The binder covered a largely helical surface of a bacterial DUF2383 domain-containing protein, along with loop residues near its C-terminus. The starting design was a 68-residue minibinder of two helices joined by a loop. All structures and binding effects described here were computed and would need experimental confirmation.

Target sequence: MTDAHLTVAHFLQSQAEAILTESREAIGRAHLANYERIGHEQTWQRLQSLFDLVRQCIHDRNLTPMRSQARMIAGERFAAGFDLGEVQTAFNVLEEAIWTRLIKEMPPAQLAEALALVSTVLGAGKDMLARTYVNLASRAHLPSLNVPELFAGTEG

Starting binder sequence: SFLEAYRAELQARLDEKREILVILKQVYKENKDDLSPKERAAYENYIDVLENQIADLKRQIAEVDALL

Predicted starting complex, target first:
């Protein structure tokens, strides 16, 4: 479909409040140190920024903004001492909120393509987070281990 | 350890993809007769992608387990 990415981007915009509300509640239930420190307003702002980036990448068919943001996030969180799983929680929580809404609200005719687009964008972000963490950890502790190659192909 | 955290993330991705695959197959089964050939192809292509990703994740988890 030449216009499926526009249809999905529009759908995500129409569902934004529901998706972001569920995502914030899920992070609150997880009680992560990073998100407890920053409070509700900054958690909302971070989720909204990530969600807007997902919409942009789908709308533009361009993964570069997601990969760039993911690299920056990974660098900041690695320096702060958070492990990879904690860093990926916002991505995982947002992805689950999105695909739950797609299954519930998207017509079956469009569902498979919508899921594929969302998974591709968030998968690219999560792969870059992991790759950046691995590169930083390798430089600090495991210089001879080629861990980035182990992540290759996980999402695609 | 780093490898343990990496393994845990691979497992989480595997669990999520398995869940999506089950749901997607069920929705396809329930709606297949009402879908166009192009829409059916979209389902079949993404199901195939998910199955390949699940297989790749299982291999990577096994490789990590060998290092632990």

Each round introduced substitutions into the best binder so far, called the parent sequence, and was judged against it.

Round 1 made F2L/E16I in the first helix. Binder Phe2 had packed on target Val134, Ala137 and Val147, while Glu16 hydrogen-bonded to target Trp99 and formed a salt bridge with Lys126, close to the like-charged Glu95. The predicted effect was to weaken binding greatly. The pose shifted, Leu2 kept no steady contact, and Ile16 only grazed target Arg29, Glu96 and Thr100. Losing either the aromatic packing or the polar bonds may have dislodged the helix.

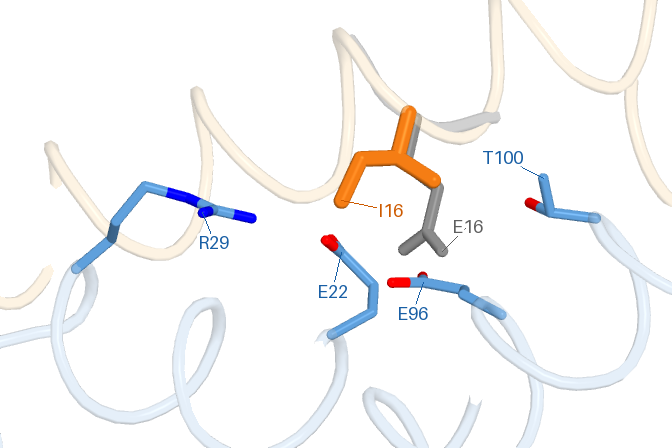
E16I near target Arg29, Glu96 and Thr100, with the old binder laid onto the new pose; in close-ups, old side chains are gray, new ones orange and target residues blue. Only one of the repeated predictions is pictured each time, with dashes for its possible hydrogen bonds; some don't hold up in repeat predictions, and the text doesn't count them.

Round 2 made K38Y/E39A in the second helix, where Lys38 had touched target Met1 and Glu39 had touched Ala109. Applied to the parent sequence, the pair strongly disfavored predicted binding. Tyr38 packed against and hydrogen-bonded to target Glu113, and Ala39 still met Ala109, so the contacts did not explain the decline.

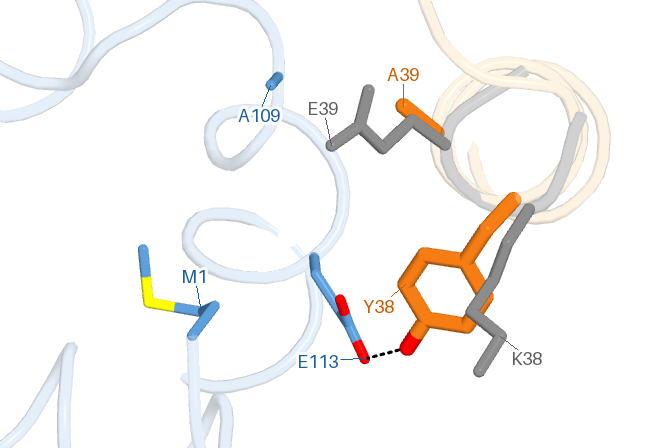
K38Y/E39A with target Met1, Ala109 and Glu113.

Round 3 combined Y6F/I23E/L57F/E63Q. In the first helix, Tyr6 had rested on target Leu150 and Phe151, and Ile23 on Trp99 and Ile103. In the second, Leu57 had no steady contact and Glu63 grazed target Leu150. As modelled, the set appeared to impair binding severely, and the binder could not be placed reliably. Putting a carboxylate against the nonpolar Trp99 and Ile103 was a plausible cause, though it was not tested alone.

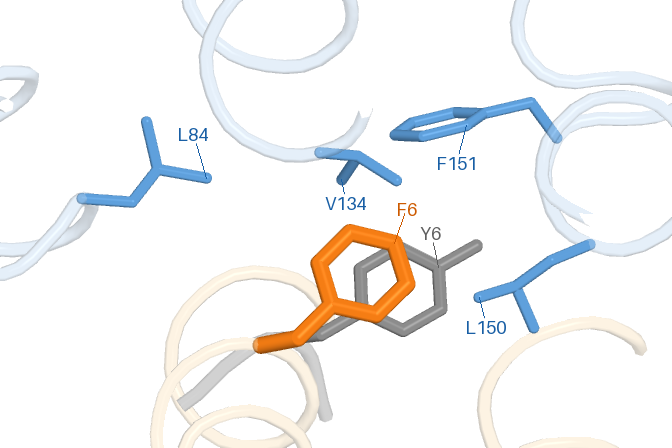
Y6F with target Leu84, Val134, Leu150 and Phe151.

Round 4 introduced E9A/I20V/V27F/Q53Y. Binder Glu9, Ile20 and Val27 had contacted target Gln88, Trp99 and Leu111, respectively, while Gln53 had no regular partner. The computed verdict on binding was highly unfavorable, and no dependable pose emerged. The shorter valine may have loosened packing on Trp99, or the added rings may have crowded the interface.

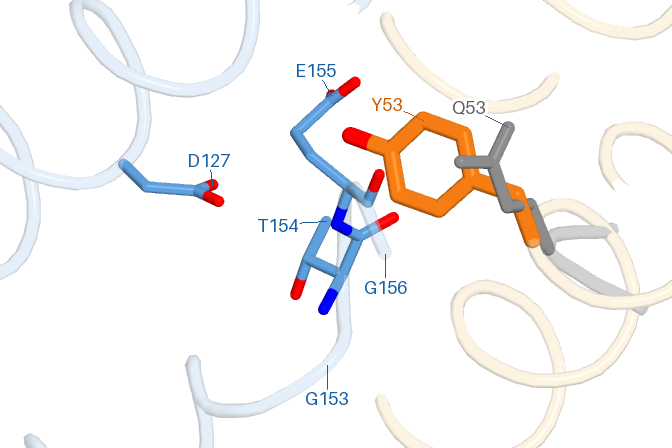
Q53Y, laid onto the earlier pose, near target Asp127 and Gly153 to Gly156.

Round 5 made E63L/L67Q near the binder's C-terminus, where Glu63 had brushed target Leu150 and Leu67 had packed on it. The pair rendered the binder stickier in the prediction and was carried forward. Leu63 lightly touched target Glu149, Gln67 skimmed Ser144, Leu145 and Asn146, and binder Tyr6 gained packing on target Ala130. Removing a negative charge near Glu149 may have helped, as may offering an amide to a partly polar loop.

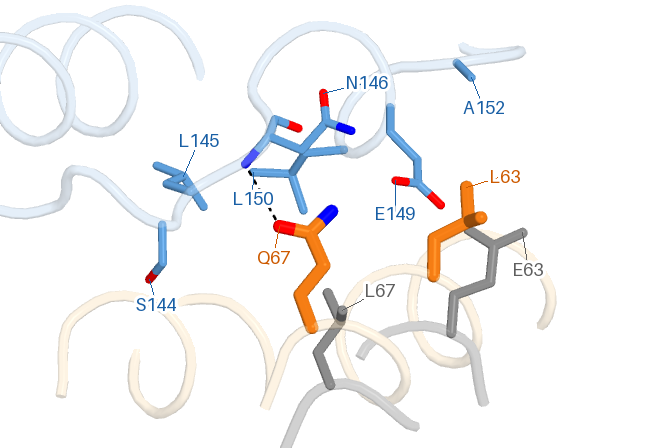
L67Q/E63L with target Ser144, Leu145, Asn146, Glu149 and Leu150.

Round 6 made Y43I/Y46W in the second helix. Tyr43 had packed on target Pro108 and Ala112 and hydrogen-bonded to the Pro108 backbone; Tyr46 had covered Leu115 and Ala116 and hydrogen-bonded to Ser119. The expected effect was to weaken binding greatly, and the model gave no trustworthy placement. Isoleucine lacks tyrosine's reach and hydroxyl, and tryptophan may have been too large for the neighboring site.

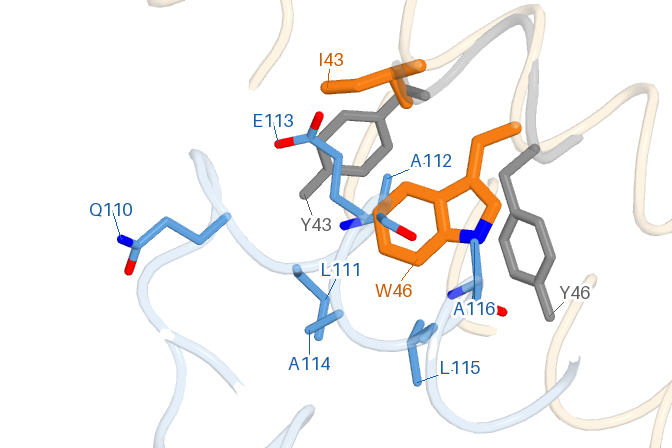
Y46W/Y43I, laid onto the earlier pose, beside target Gln110 to Ala116.

Round 7 made E19Q/L24F in the first helix, where Glu19 had lain against target Trp99 and Leu24 against Ala112. In the parent sequence, these substitutions strongly disfavored modelled binding. Gln19 retained Trp99, Phe24 reached both Ala112 and Leu115, and new contacts formed with target Leu142, Glu149 and Leu150. Binder Val27 lost target Leu111, perhaps displaced by the nearby ring, but the contacts hardly accounted for so large a decline.

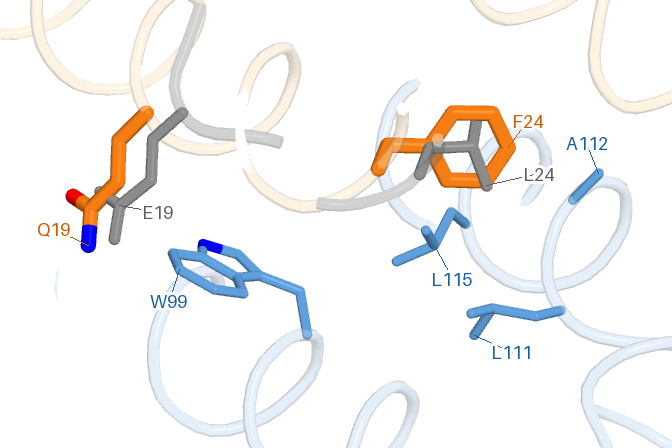
L24F/E19Q with target Trp99, Leu111, Ala112 and Leu115.

Round 8 made E19D/I23L. Both original residues had packed on target Trp99, and Ile23 also met Ile103. The modelled pair appeared to impair binding severely. Leu23 kept both partners, whereas Asp19 lost steady contact, and gains at target Glu149 and Leu150 did not compensate. Aspartate was probably too short to reach Trp99, although reach alone could not explain the earlier result with glutamine.

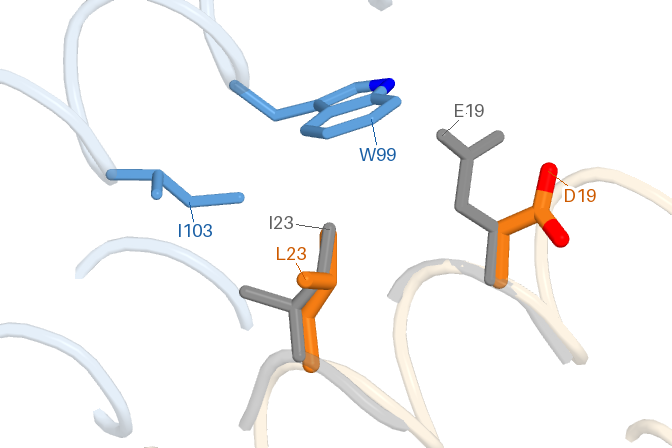
I23L/E19D with target Trp99 and Ile103.

Round 9 combined F2H/Y6F/E9P/V27E. In the parent sequence, Phe2 lay on target Tyr133, Val134, Ala137 and Leu142, and Tyr6 on Leu84, Ala130 and Leu150. Glu9 touched target Gln88 and hydrogen-bonded to Asn92, and Val27 met Leu111. The predicted effect on binding was highly unfavorable, with no credible pose. Proline could have disrupted the first helix, while histidine and glutamate brought polarity to hydrophobic sites.

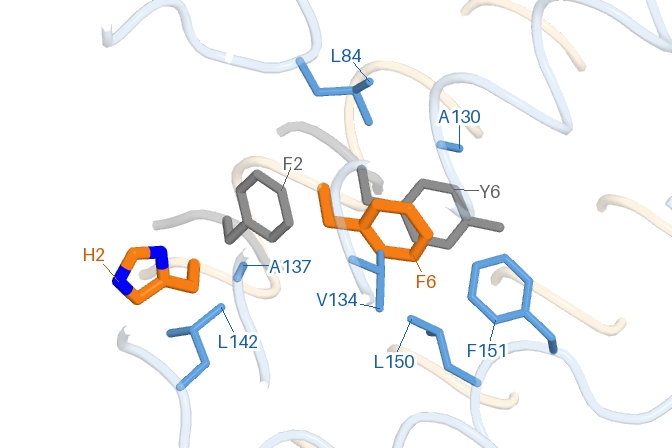
Y6F/F2H, laid onto the earlier pose, with target Leu84, Ala130, Val134, Ala137, Leu142 and Leu150.

Round 10 introduced Y6W/R13F/E19T/L63I. Tyr6 had packed on target Leu84, Ala130 and Leu150, and Arg13 had formed a salt bridge with Asp127 near the like-charged Lys126. Glu19 had touched target Trp99, and Leu63 had grazed Glu149. The set left the binder far less sticky in the model. Trp6 only brushed Leu84, Phe13 packed on Lys126, and neither Thr19 nor Ile63 held a contact. The lost salt bridge and thinner packing probably both mattered.

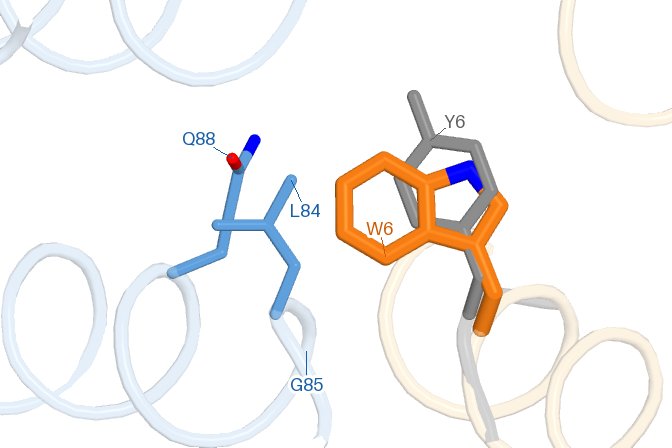
Y6W near target Leu84, Gly85 and Gln88, with the old binder laid onto the new pose.

Round 11 made K17L/R59Y, one in each helix. Lys17 had scarcely touched target Ser119, and Arg59 had hydrogen-bonded to the Ala152 backbone. The computed effect was to weaken binding. Leu17 grazed target Trp99 and Tyr59 found no steady partner. Binder Tyr46 gained packing on target Ser119, but Tyr6, Glu9 and Glu16 each lost an interaction. Arginine's long, flexible hydrogen-bond donor probably suited the exposed backbone better than a rigid ring did.

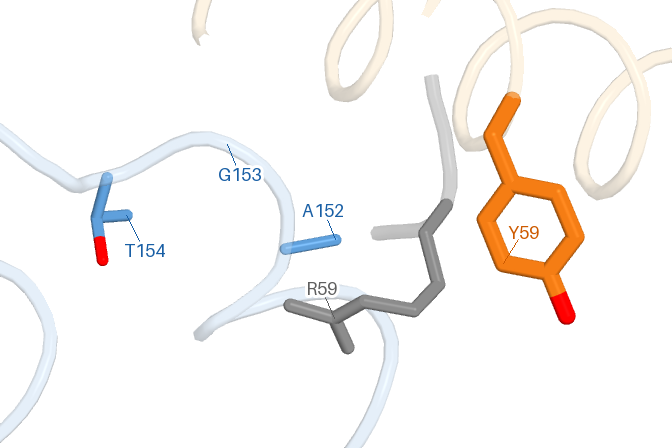
R59Y with target Ala152, Gly153 and Thr154.

Round 12 made E16L/I20L/Y46F. Glu16 had bonded to target Trp99 and Lys126 while pressing against Glu95, Ile20 had packed on Trp99, and Tyr46 had covered Leu115 and Ala116 with a hydrogen bond to Ser119. Applied to the parent sequence, the set favored predicted binding and was retained. Leu16 packed on target Asn92, Glu95, Glu96 and Trp99, Leu20 bridged Trp99 and Leu115, and Phe46 kept the tyrosine's partners without the hydrogen bond. Binder Ile23 lost Trp99. Broader nonpolar packing and relief of the repulsion with Glu95 may have outweighed the lost bonds. The contrast with round 1 could reflect leucine's better fit in a helix than isoleucine, or the presence of Phe2.

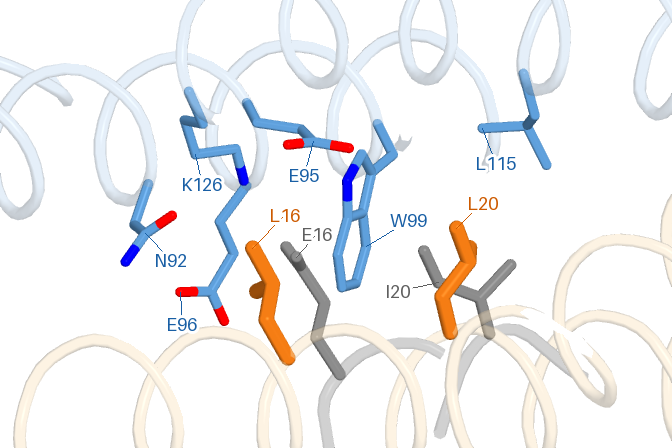
E16L/I20L with target Asn92, Glu95, Glu96, Trp99, Leu115 and Lys126.

Round 13 made Q53E/Q67A in the second helix. Gln53 had skimmed target Ser119 and Glu155, and Gln67 had packed on Leu145. The modelled pair appeared to leave binding essentially unaffected, so the parent sequence stayed. Glu53 still grazed Ser119, Ala67 had no steady contact, and small rearrangements occurred around binder Tyr6 and Glu9. Neither glutamine seemed essential.

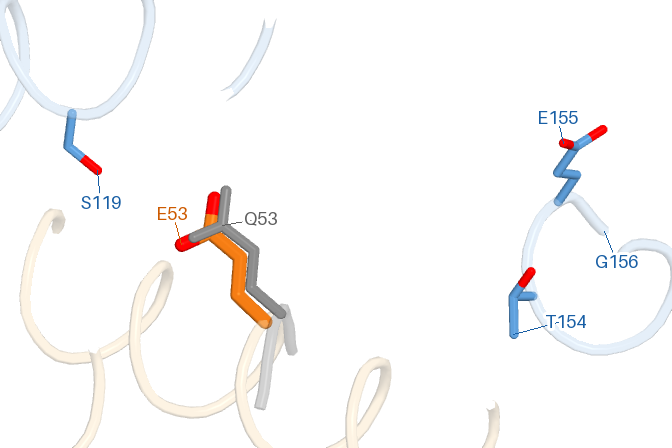
Q53E with target Ser119, Thr154, Glu155 and Gly156.

Round 14 made F46W/Q53M. Phe46 had sat on target Leu115, Ala116 and Ser119, and Gln53 had lightly touched Ser119 and Glu155. The computed assessment of binding was highly unfavorable. Trp46 added packing on target Trp99 and Ala112 and a hydrogen bond to the Ala112 backbone, but the binder adopted a different pose and Met53 made no steady contact. Consistent with round 6, the indole may have been too bulky for the original arrangement.

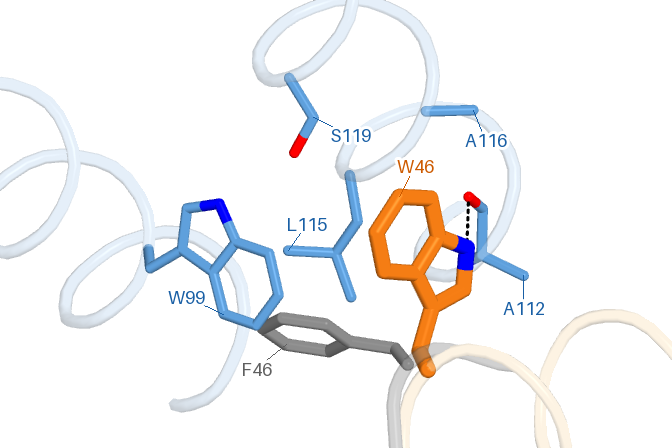
F46W with target Trp99, Ala112, Leu115, Ala116 and Ser119, the old binder laid onto the new pose.

Round 15 combined Y6L/E9A/V27I/L63N. Tyr6 had packed on target Ala130 and Val134, Glu9 on Gln88, and Leu63 on Glu149 and Leu150, while Val27 barely reached Leu111. The set made the binder stickier in the prediction and became the parent sequence. Leu6 kept Val134, and Ala9 packed on target Leu84 while its backbone hydrogen-bonded to Gln88. Ile27 engaged target Ile103 and Leu111, as binder Ile23 left Ile103, and Asn63 hydrogen-bonded to the backbone of Glu149 and Leu150. Smaller side chains may have let the first helix settle closer, since binder Phe2 and Leu3 also gained target Leu145. E9A had been in the round 4 set too, so its value was either context-dependent or masked there.

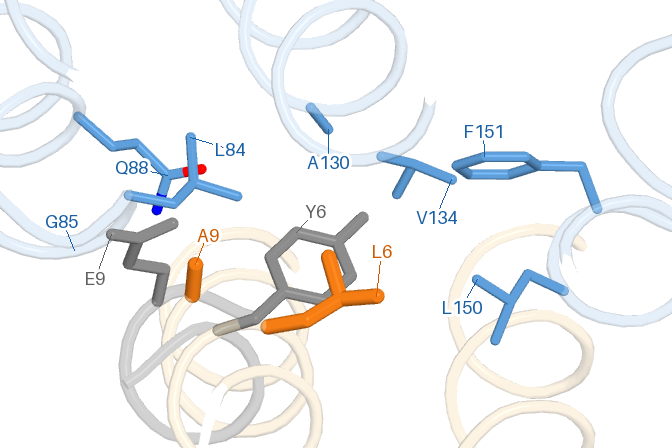
E9A/Y6L with target Leu84, Gly85, Gln88, Ala130 and Val134.

Round 16 made L3D/Y43D/D56E. Leu3 had packed on target Leu145, Tyr43 had packed on Pro108 and Ala112 and bonded to the Pro108 backbone, and Asp56 had hydrogen-bonded to the Glu155 backbone. The predicted effect was to weaken binding greatly, leaving no reliable pose. The aspartates probably suited their nonpolar sites poorly, and, as in round 6, the ring and hydroxyl of Tyr43 were gone.

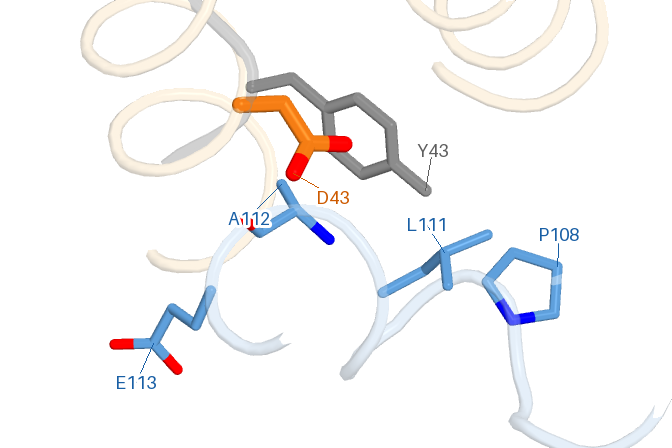
Y43D, laid onto the earlier pose, with target Pro108, Leu111, Ala112 and Glu113.

The best design came from round 15 and carried Y6L/E9A/E16L/I20L/V27I/Y46F/E63N/L67Q. It had a confidently modelled interface and was predicted to bind far better than the starting design.

Final binder sequence: SFLEALRAALQARLDLKRELLVILKQIYKENKDDLSPKERAAYENFIDVLENQIADLKRQIANVDAQL

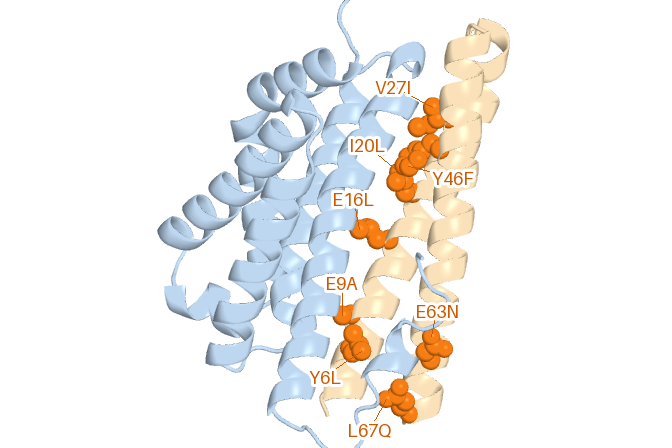
The final complex, with the target pale blue, the binder pale orange and side chains that differ from the start shown as orange spheres.

Because substitutions were always grouped, preferences at single positions remained inferences. The predictions favored aliphatic coverage of target Trp99, Ile103, Leu111, Ala112 and Leu115 by binder Leu16, Leu20, Leu24 and Ile27. Beside these, they favored Phe46 over target Leu115, Ala116 and Ser119, and Tyr43 bonded to the Pro108 backbone. At the other end, they favored Phe2 and Leu3 on the hydrophobic patch spanning target Val134 to Leu145, followed by the compact Leu6 and Ala9. Along the target's C-terminal stretch, they favored polar side chains able to bond to backbone, namely binder Asp56, Arg59 and Asn63, with Arg13 forming a salt bridge to target Glu155.

The predictions disfavored sets that put charge on nonpolar sites (binder positions 3, 23, 27 and 43), proline in the first helix, tryptophan at 6 or 46, or phenylalanine at 24 or 27. Every set replacing binder Glu19 also fared much worse, despite its closeness to target Glu96 in the final design. Overall, they favored moderately sized side chains that preserved the pose over larger ones that merely added contacts.